The starting design was a nanobody modelled against a haloacid dehalogenase, with its loops spread over a largely acidic surface.

Target sequence: MEYDVLMADGEAAANAGKPITDVIFDFGNVLIYWDPVAVMTPRYSDELVEQFLDNDISGFYDVNDELDYGMSNDDGVALMRERYGDQWADMMRYYLDNFVDSLTGVVPGARVLINDLKAAGVHVWGLSNWQKDLFPIALDNFDILRSLNDRVVSGYVSLRKPNKDIYEFALQQFGIDASGAVFVDDKAMNIVGANNAGIRGVRFKDSRALRALLIDAGVKIPAVRRA

Starting nanobody: QVQLQESGGGLVQAGGSLKLSCTASGLTSRIRALGWFRQIARKKREFVASITSLTGRTNYLDSVKGRFIISRDDAKNTLYLQMNSLKPEDTAVYYCAAEHNSFGLRTADDYDYWGQGTQVTVSS

Structure prediction before any mutation:
């Protein structure tokens, strides 16, 4: 899936060219950086970190998907221990206990883009696959997340991207129509999921590219400024 | 912003060799793997090879093991694919890709950034 293209496939095709009134953001690597390597390399060798973050070896992403779906951190560690063994489960415990260190900053230009959208009368929302036990950490540490009109987090509702149901749930909770909404996520499968729910999508590359795309689509926000 | 551009494709006789290059800009410390994929007609992109950013661990498609060698030059921000003993079955568009969330994934849907592709044609 190409970056910087307003994707309107499947159920979203009927909404191609319609005005944009609402932007729904993913969080990880769209608004704030998520980097599990930064948590792990201070404690573990590079080789162990690579193995831990290789799903074929440790199951890290399979367990993380269960957490995103609503499983508690304790149950996730127990699941990893049962299926993959003590070593990986102990590393998972360490990762979860030190999760805040995986959140390494705000994506450049994201804060200004959100402020400009709000000033232009465009509503801004969040839709993220995130563990219910960990999301309060992100919310407490990043005012950009608190600045959104509302948020849907997979772990609180036991629904997840790219499944159609979480997008439909988000539209209903936000009280918005798919026809005016655009979903922004760095993962192609999540854009396909949004399109299957009638929501146009943009595969996120960076905030500057997203700004240019939204301007080209008719959103009345300032262009990127140069010194 | 991450940008990838492939070069080095072309027409080659069966049994011959080609070396593909992928120049990269905007790579960050969060890039976890660099890889090569290939695509024949309207089929899904097929994993060919990957190299991890942290330790340089390599992975290969079974059918190319021993014939293809992935490498990188960090000073030039360039990824290479040395393709030896080429067969007509290796004819495809070859794509360079980068992944920032996981090490060792072999599925195209998990790679975040892509080049434009370079054509490799192996004549019998």

Both the structures and the effects of each swap were computed by a predictive model rather than measured. Numbering runs sequentially along each chain, without an antibody scheme.

In the binder's CDR1, R30 lay against target Y33 and D35, and R32 formed a salt bridge with that aspartate. In CDR2, T52, L54, T55 and R57 gathered around target E50. CDR3 reached target L53, Y61, K187 and R203, among others. Each new design was built on, and compared with, the best so far, called the parent.

## Design 1: positions 103 and 104

Swapping F to V at position 103 and G to A at position 104 produced a large predicted loss in binding. In CDR3, F103 had rested on target V37, E50 and L53, while G104 only grazed the surface. The variant could not be placed reliably, so its contacts offered no explanation. The starting design remained the parent.

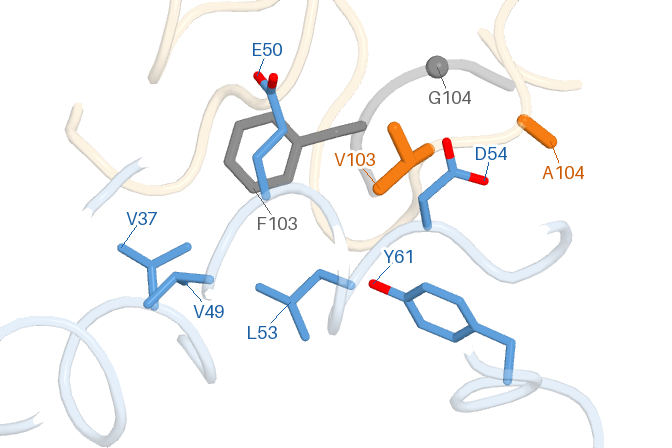
F to V at 103 and G to A at 104 near target V37, E50 and L53, with old side chains gray, new ones orange and target residues blue. These views use one predicted model apiece and draw its polar contacts as dashes; a bond that most other predictions lack is treated as absent in the text.

## Design 2: positions 27 and 100

For the binder carrying L to T at position 27 and H to L at position 100, predicted association was favored over the parent. In CDR1, T27 now brushed target Y33. In CDR3, L100 gave up the histidine's glancing contact with target N29 and D186. Binder Q1 gained contacts with target N29 and F204, so the benefit may have been indirect. Both swaps were kept.

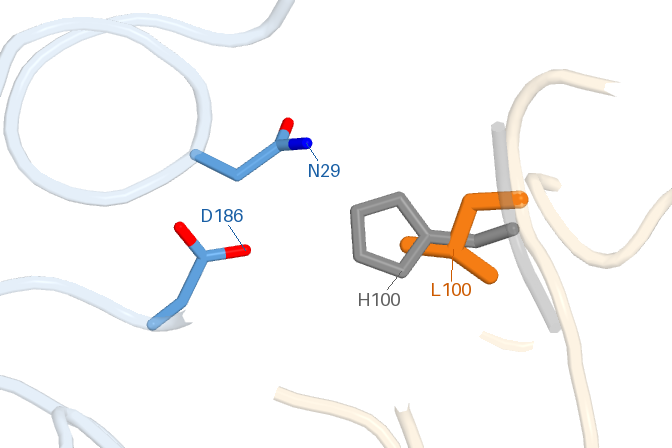
H to L at 100, with target N29 and D186.

## Design 3: positions 102 and 103

The variant with S to M at position 102 and F to R at position 103 was a keeper, predicted to bind better. CDR3 rearranged: M102 settled on target E50, L53 and D54, partly replacing the phenylalanine, and made a backbone hydrogen bond with target N55. Binder R103 took over the serine's packing against target Y61 and formed a salt bridge with target D65. A flexible hydrophobic side chain beside a positive one plausibly suited this acidic patch.

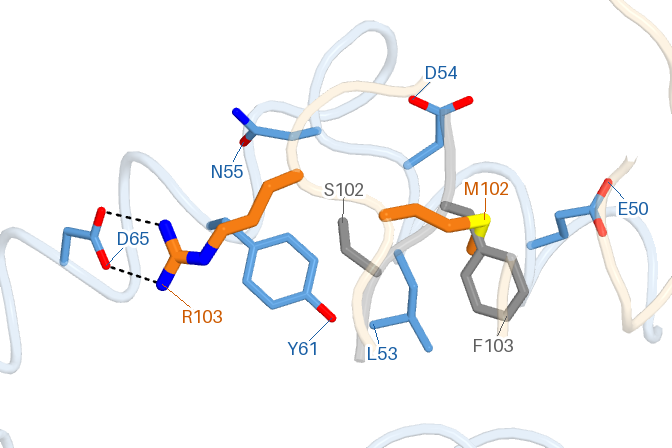
S to M at 102 and F to R at 103, with the old binder overlaid on the new pose beside target L53, N55, Y61 and D65.

## Design 4: positions 101 and 103

With N to W at position 101 and R to T at position 103, modelled association seemed to deteriorate. Both new residues touched target Y61, and binder W101 also reached target W34. However, the asparagine's side-chain hydrogen bond to target Y61 and the arginine's salt bridge disappeared. Added bulk apparently could not replace these polar contacts, and the parent stood.

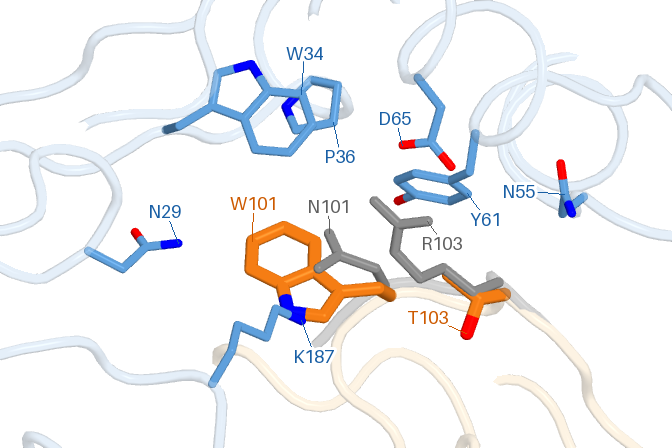
N to W at 101 and R to T at 103, with target W34, Y61 and D65.

## Design 5: positions 54 and 55

Introduced into the parent, L to R at position 54 and T to R at position 55 produced a large loss in computed binding. These CDR2 arginines formed salt bridges with target D46 and E47, respectively, but the leucine's packing on target V49 and E50 was lost, as was the threonine's side-chain hydrogen bond to E50. Close fit seemed to matter more here than opposite charge. Neither swap was kept.

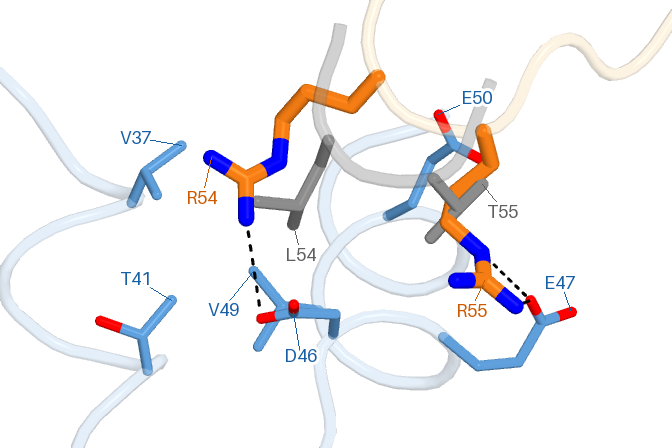
L to R at 54 and T to R at 55, with target D46, E47, V49 and E50.

## Design 6: positions 99 and 112

For the binder carrying E to I at position 99 and D to N at position 112, predicted association was favored, making it the new parent. Position 99 made no lasting contact either way. Later in CDR3, N112 exchanged the aspartate's salt bridge to target K187 for hydrogen bonds with target D186 and Y3. Both swaps removed negative charge, which may have eased repulsion from the acidic target.

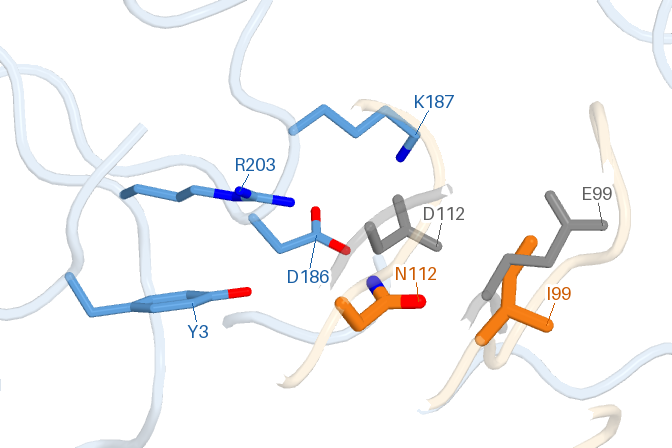
E to I at 99 and D to N at 112, with target Y3, D186 and K187.

## Design 7: positions 34 and 107

The variant with L to M at position 34 and T to D at position 107 showed no clear predicted gain or loss. Neither position, in CDR1 and CDR3 respectively, engaged the target before or after, which probably explained why even an added acid was tolerated. The parent was retained.

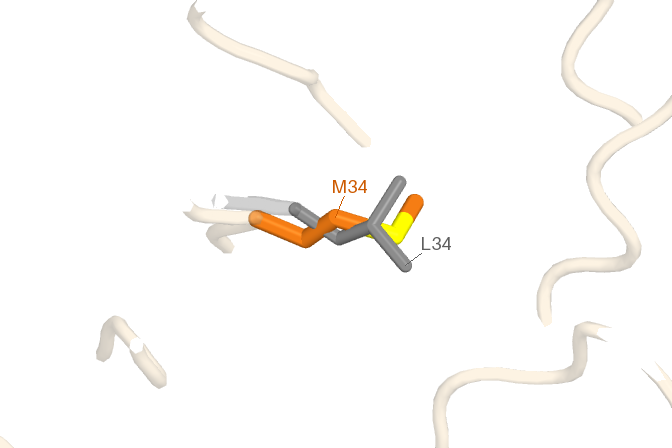
L to M at 34, with no target residue close enough to draw.

## Design 8: positions 52 and 103

With T to H at position 52 and R to E at position 103, modelled association deteriorated sharply. In CDR2, H52 preserved the threonine's hydrogen bonding and packing with target E50. Binder E103 still lay on target Y61 but lost the links to target N55 and D65. Charge reversal near an aspartate was the likelier cause, though the histidine could have contributed. Both swaps were discarded.

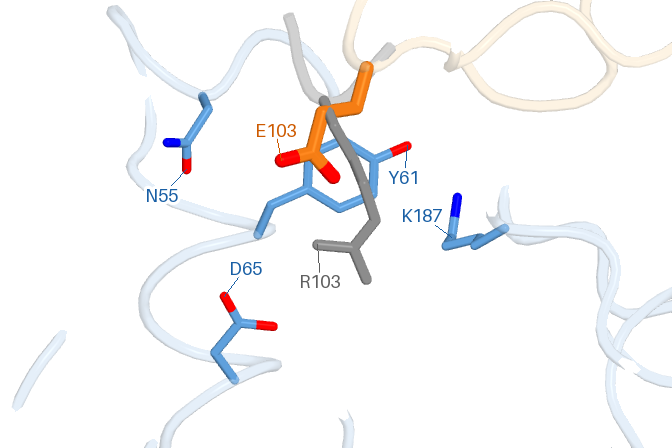
R to E at 103, with target N55, Y61 and D65.

## Design 9: positions 55 and 105

Swapping T to R at position 55 and L to I at position 105 produced a large predicted loss in binding. Binder R55 again paired with target E47 at the expense of the hydroxyl's bond to target E50, while binder I105 lost faint contact with target D54 and D56. The repeated loss suggested that threonine mattered at 55, although it was never swapped alone. The parent stood.

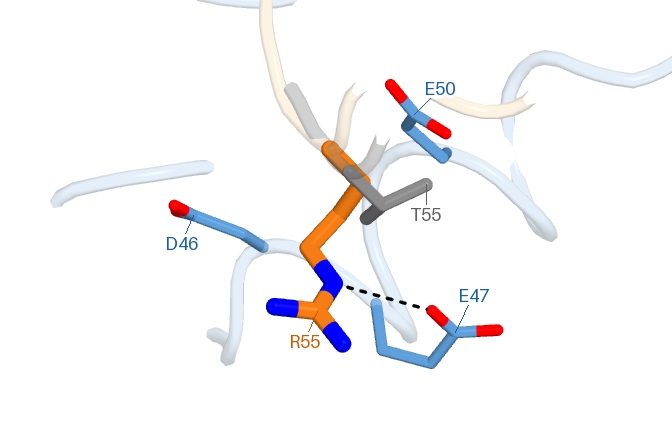
T to R at 55, with target D46, E47 and E50.

## Design 10: positions 33 and 104

For the binder carrying A to G at position 33 and G to N at position 104, computed association was on par with the parent. Neither the CDR1 site nor the CDR3 site touched the target consistently, before or after. Elsewhere, binder L54 gained packing while binder M102 lost contacts, perhaps cancelling out. The swaps were not carried forward.

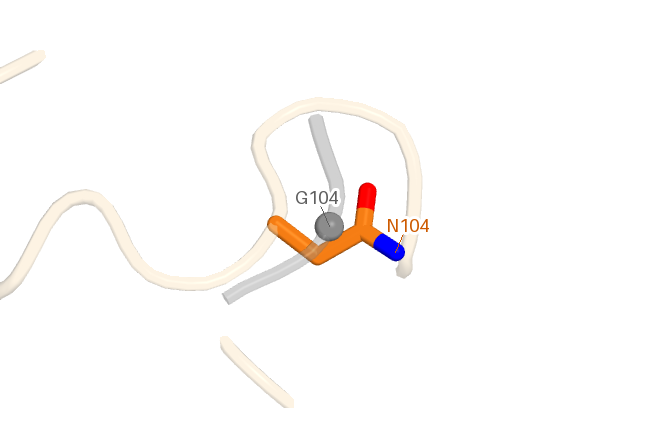
G to N at 104, with no target residue near enough to show.

## Design 11: positions 54 and 57

The variant with L to Y at position 54 and R to A at position 57 was dropped, predicted to bind far worse. In CDR2, L54 had fitted against target V49 and E50, and R57 had formed salt bridges with target E50 and D54. No dependable pose emerged, so lost charge pairing and crowding by tyrosine remained conjectures.

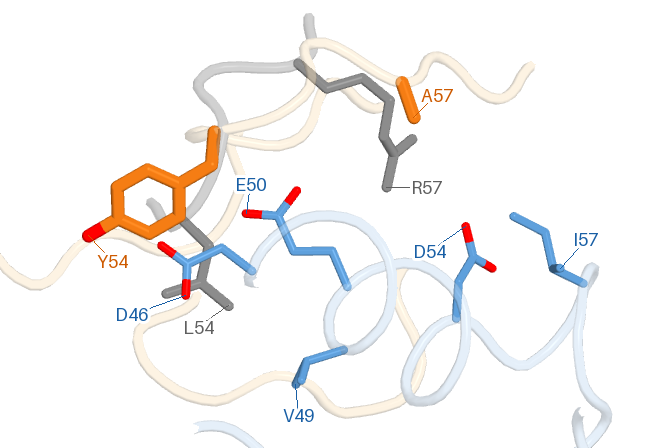
L to Y at 54 and R to A at 57, with target V49, E50 and D54.

## Design 12: positions 54 and 102

With L to G at position 54 and M to L at position 102, predicted association seemed to weaken. Binder L102 reproduced the methionine's contacts with target D54 and N55. Binder G54 kept its backbone hydrogen bond to target E50 but had no side chain to cover target V49, the more probable source of the loss. Neither swap was kept.

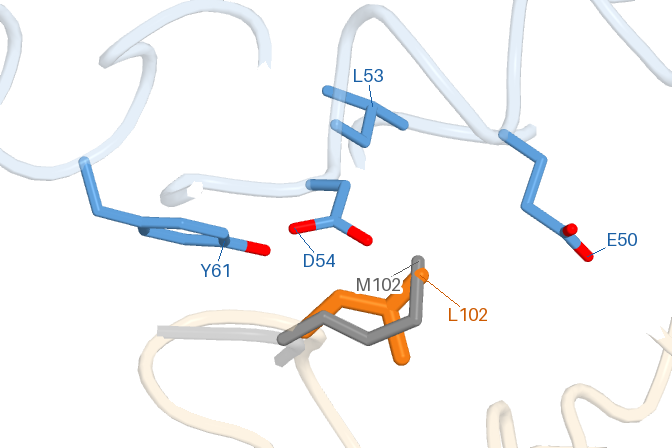
M to L at 102, with target E50, L53 and D54.

## Design 13: positions 102 and 103

Introduced into the parent, M to S at position 102 and R to F at position 103 produced a large loss in modelled binding. These restored starting residues returned to their old partners: serine to target Y61, phenylalanine to target V37, E50 and L53. The links to target N55 and D65 vanished, supporting the interpretation of design 3. The reversal was discarded.

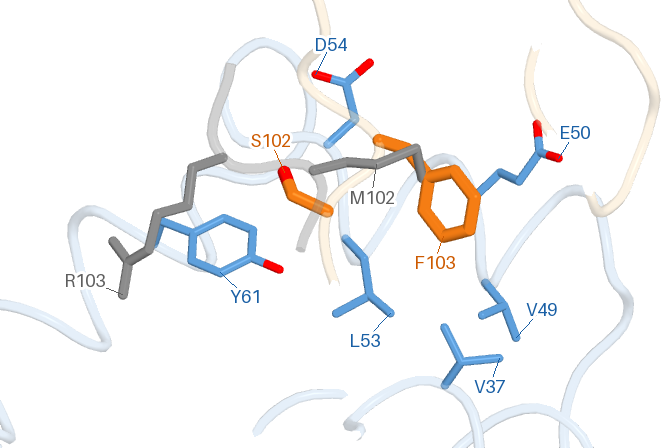
M to S at 102 and R to F at 103, with the old binder overlaid on the new pose beside target V37, E50, L53 and Y61.

## Design 14: positions 30 and 105

For the binder carrying R to Y at position 30 and L to N at position 105, predicted association was strongly disfavored. In CDR1, Y30 lay against target Y33 and D35 and hydrogen-bonded to target T104, but lacked the arginine's bond to target N29. Binder N105 lost the leucine's light touch on target D54 and D56. Lost positive charge or a disturbed CDR3 could have been responsible, and the parent stood.

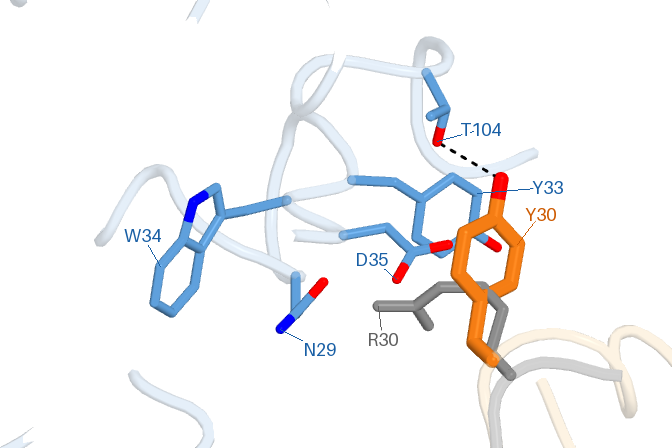
R to Y at 30, with target N29, Y33, D35 and T104.

## The resulting binder

Design 6 was the best overall, predicted to bind far better than the start, with a confidently modelled interface. It carried T27, I99, L100, M102, R103 and N112.

Final nanobody: QVQLQESGGGLVQAGGSLKLSCTASGTTSRIRALGWFRQIARKKREFVASITSLTGRTNYLDSVKGRFIISRDDAKNTLYLQMNSLKPEDTAVYYCAAILNMRGLRTADDYNYWGQGTQVTVSS

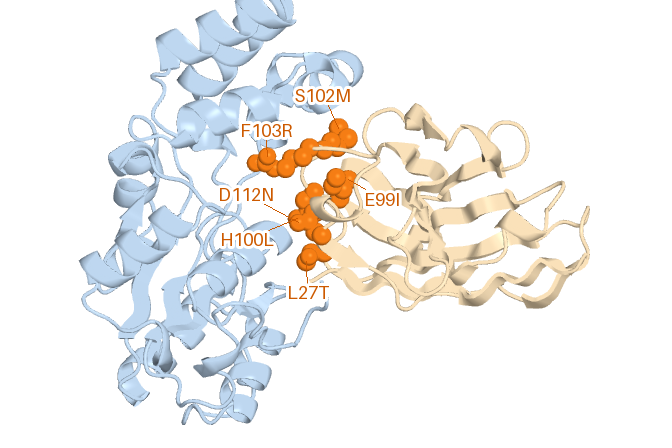
The final complex, with the target pale blue, the binder pale orange and side chains differing from the start as orange spheres.

The predictions favored a CDR2 fitted around target E50, with threonines at 52 and 55, leucine at 54 and arginine at 57. In CDR1, the favored binder retained R30 and R32, facing target N29 and D35. In CDR3, the predictions favored a hydrogen-bonding asparagine at 101 for target Y61, a flexible hydrophobic residue at 102, arginine at 103 for target D65, and a neutral amide at 112 beside target D186.

Because swaps came in pairs, these individual preferences remained inferences. The predictions disfavored designs that replaced binder R30, R57 or R103, put glycine or tyrosine at 54, or traded CDR2's close fit for extra arginines, even when those formed new salt bridges.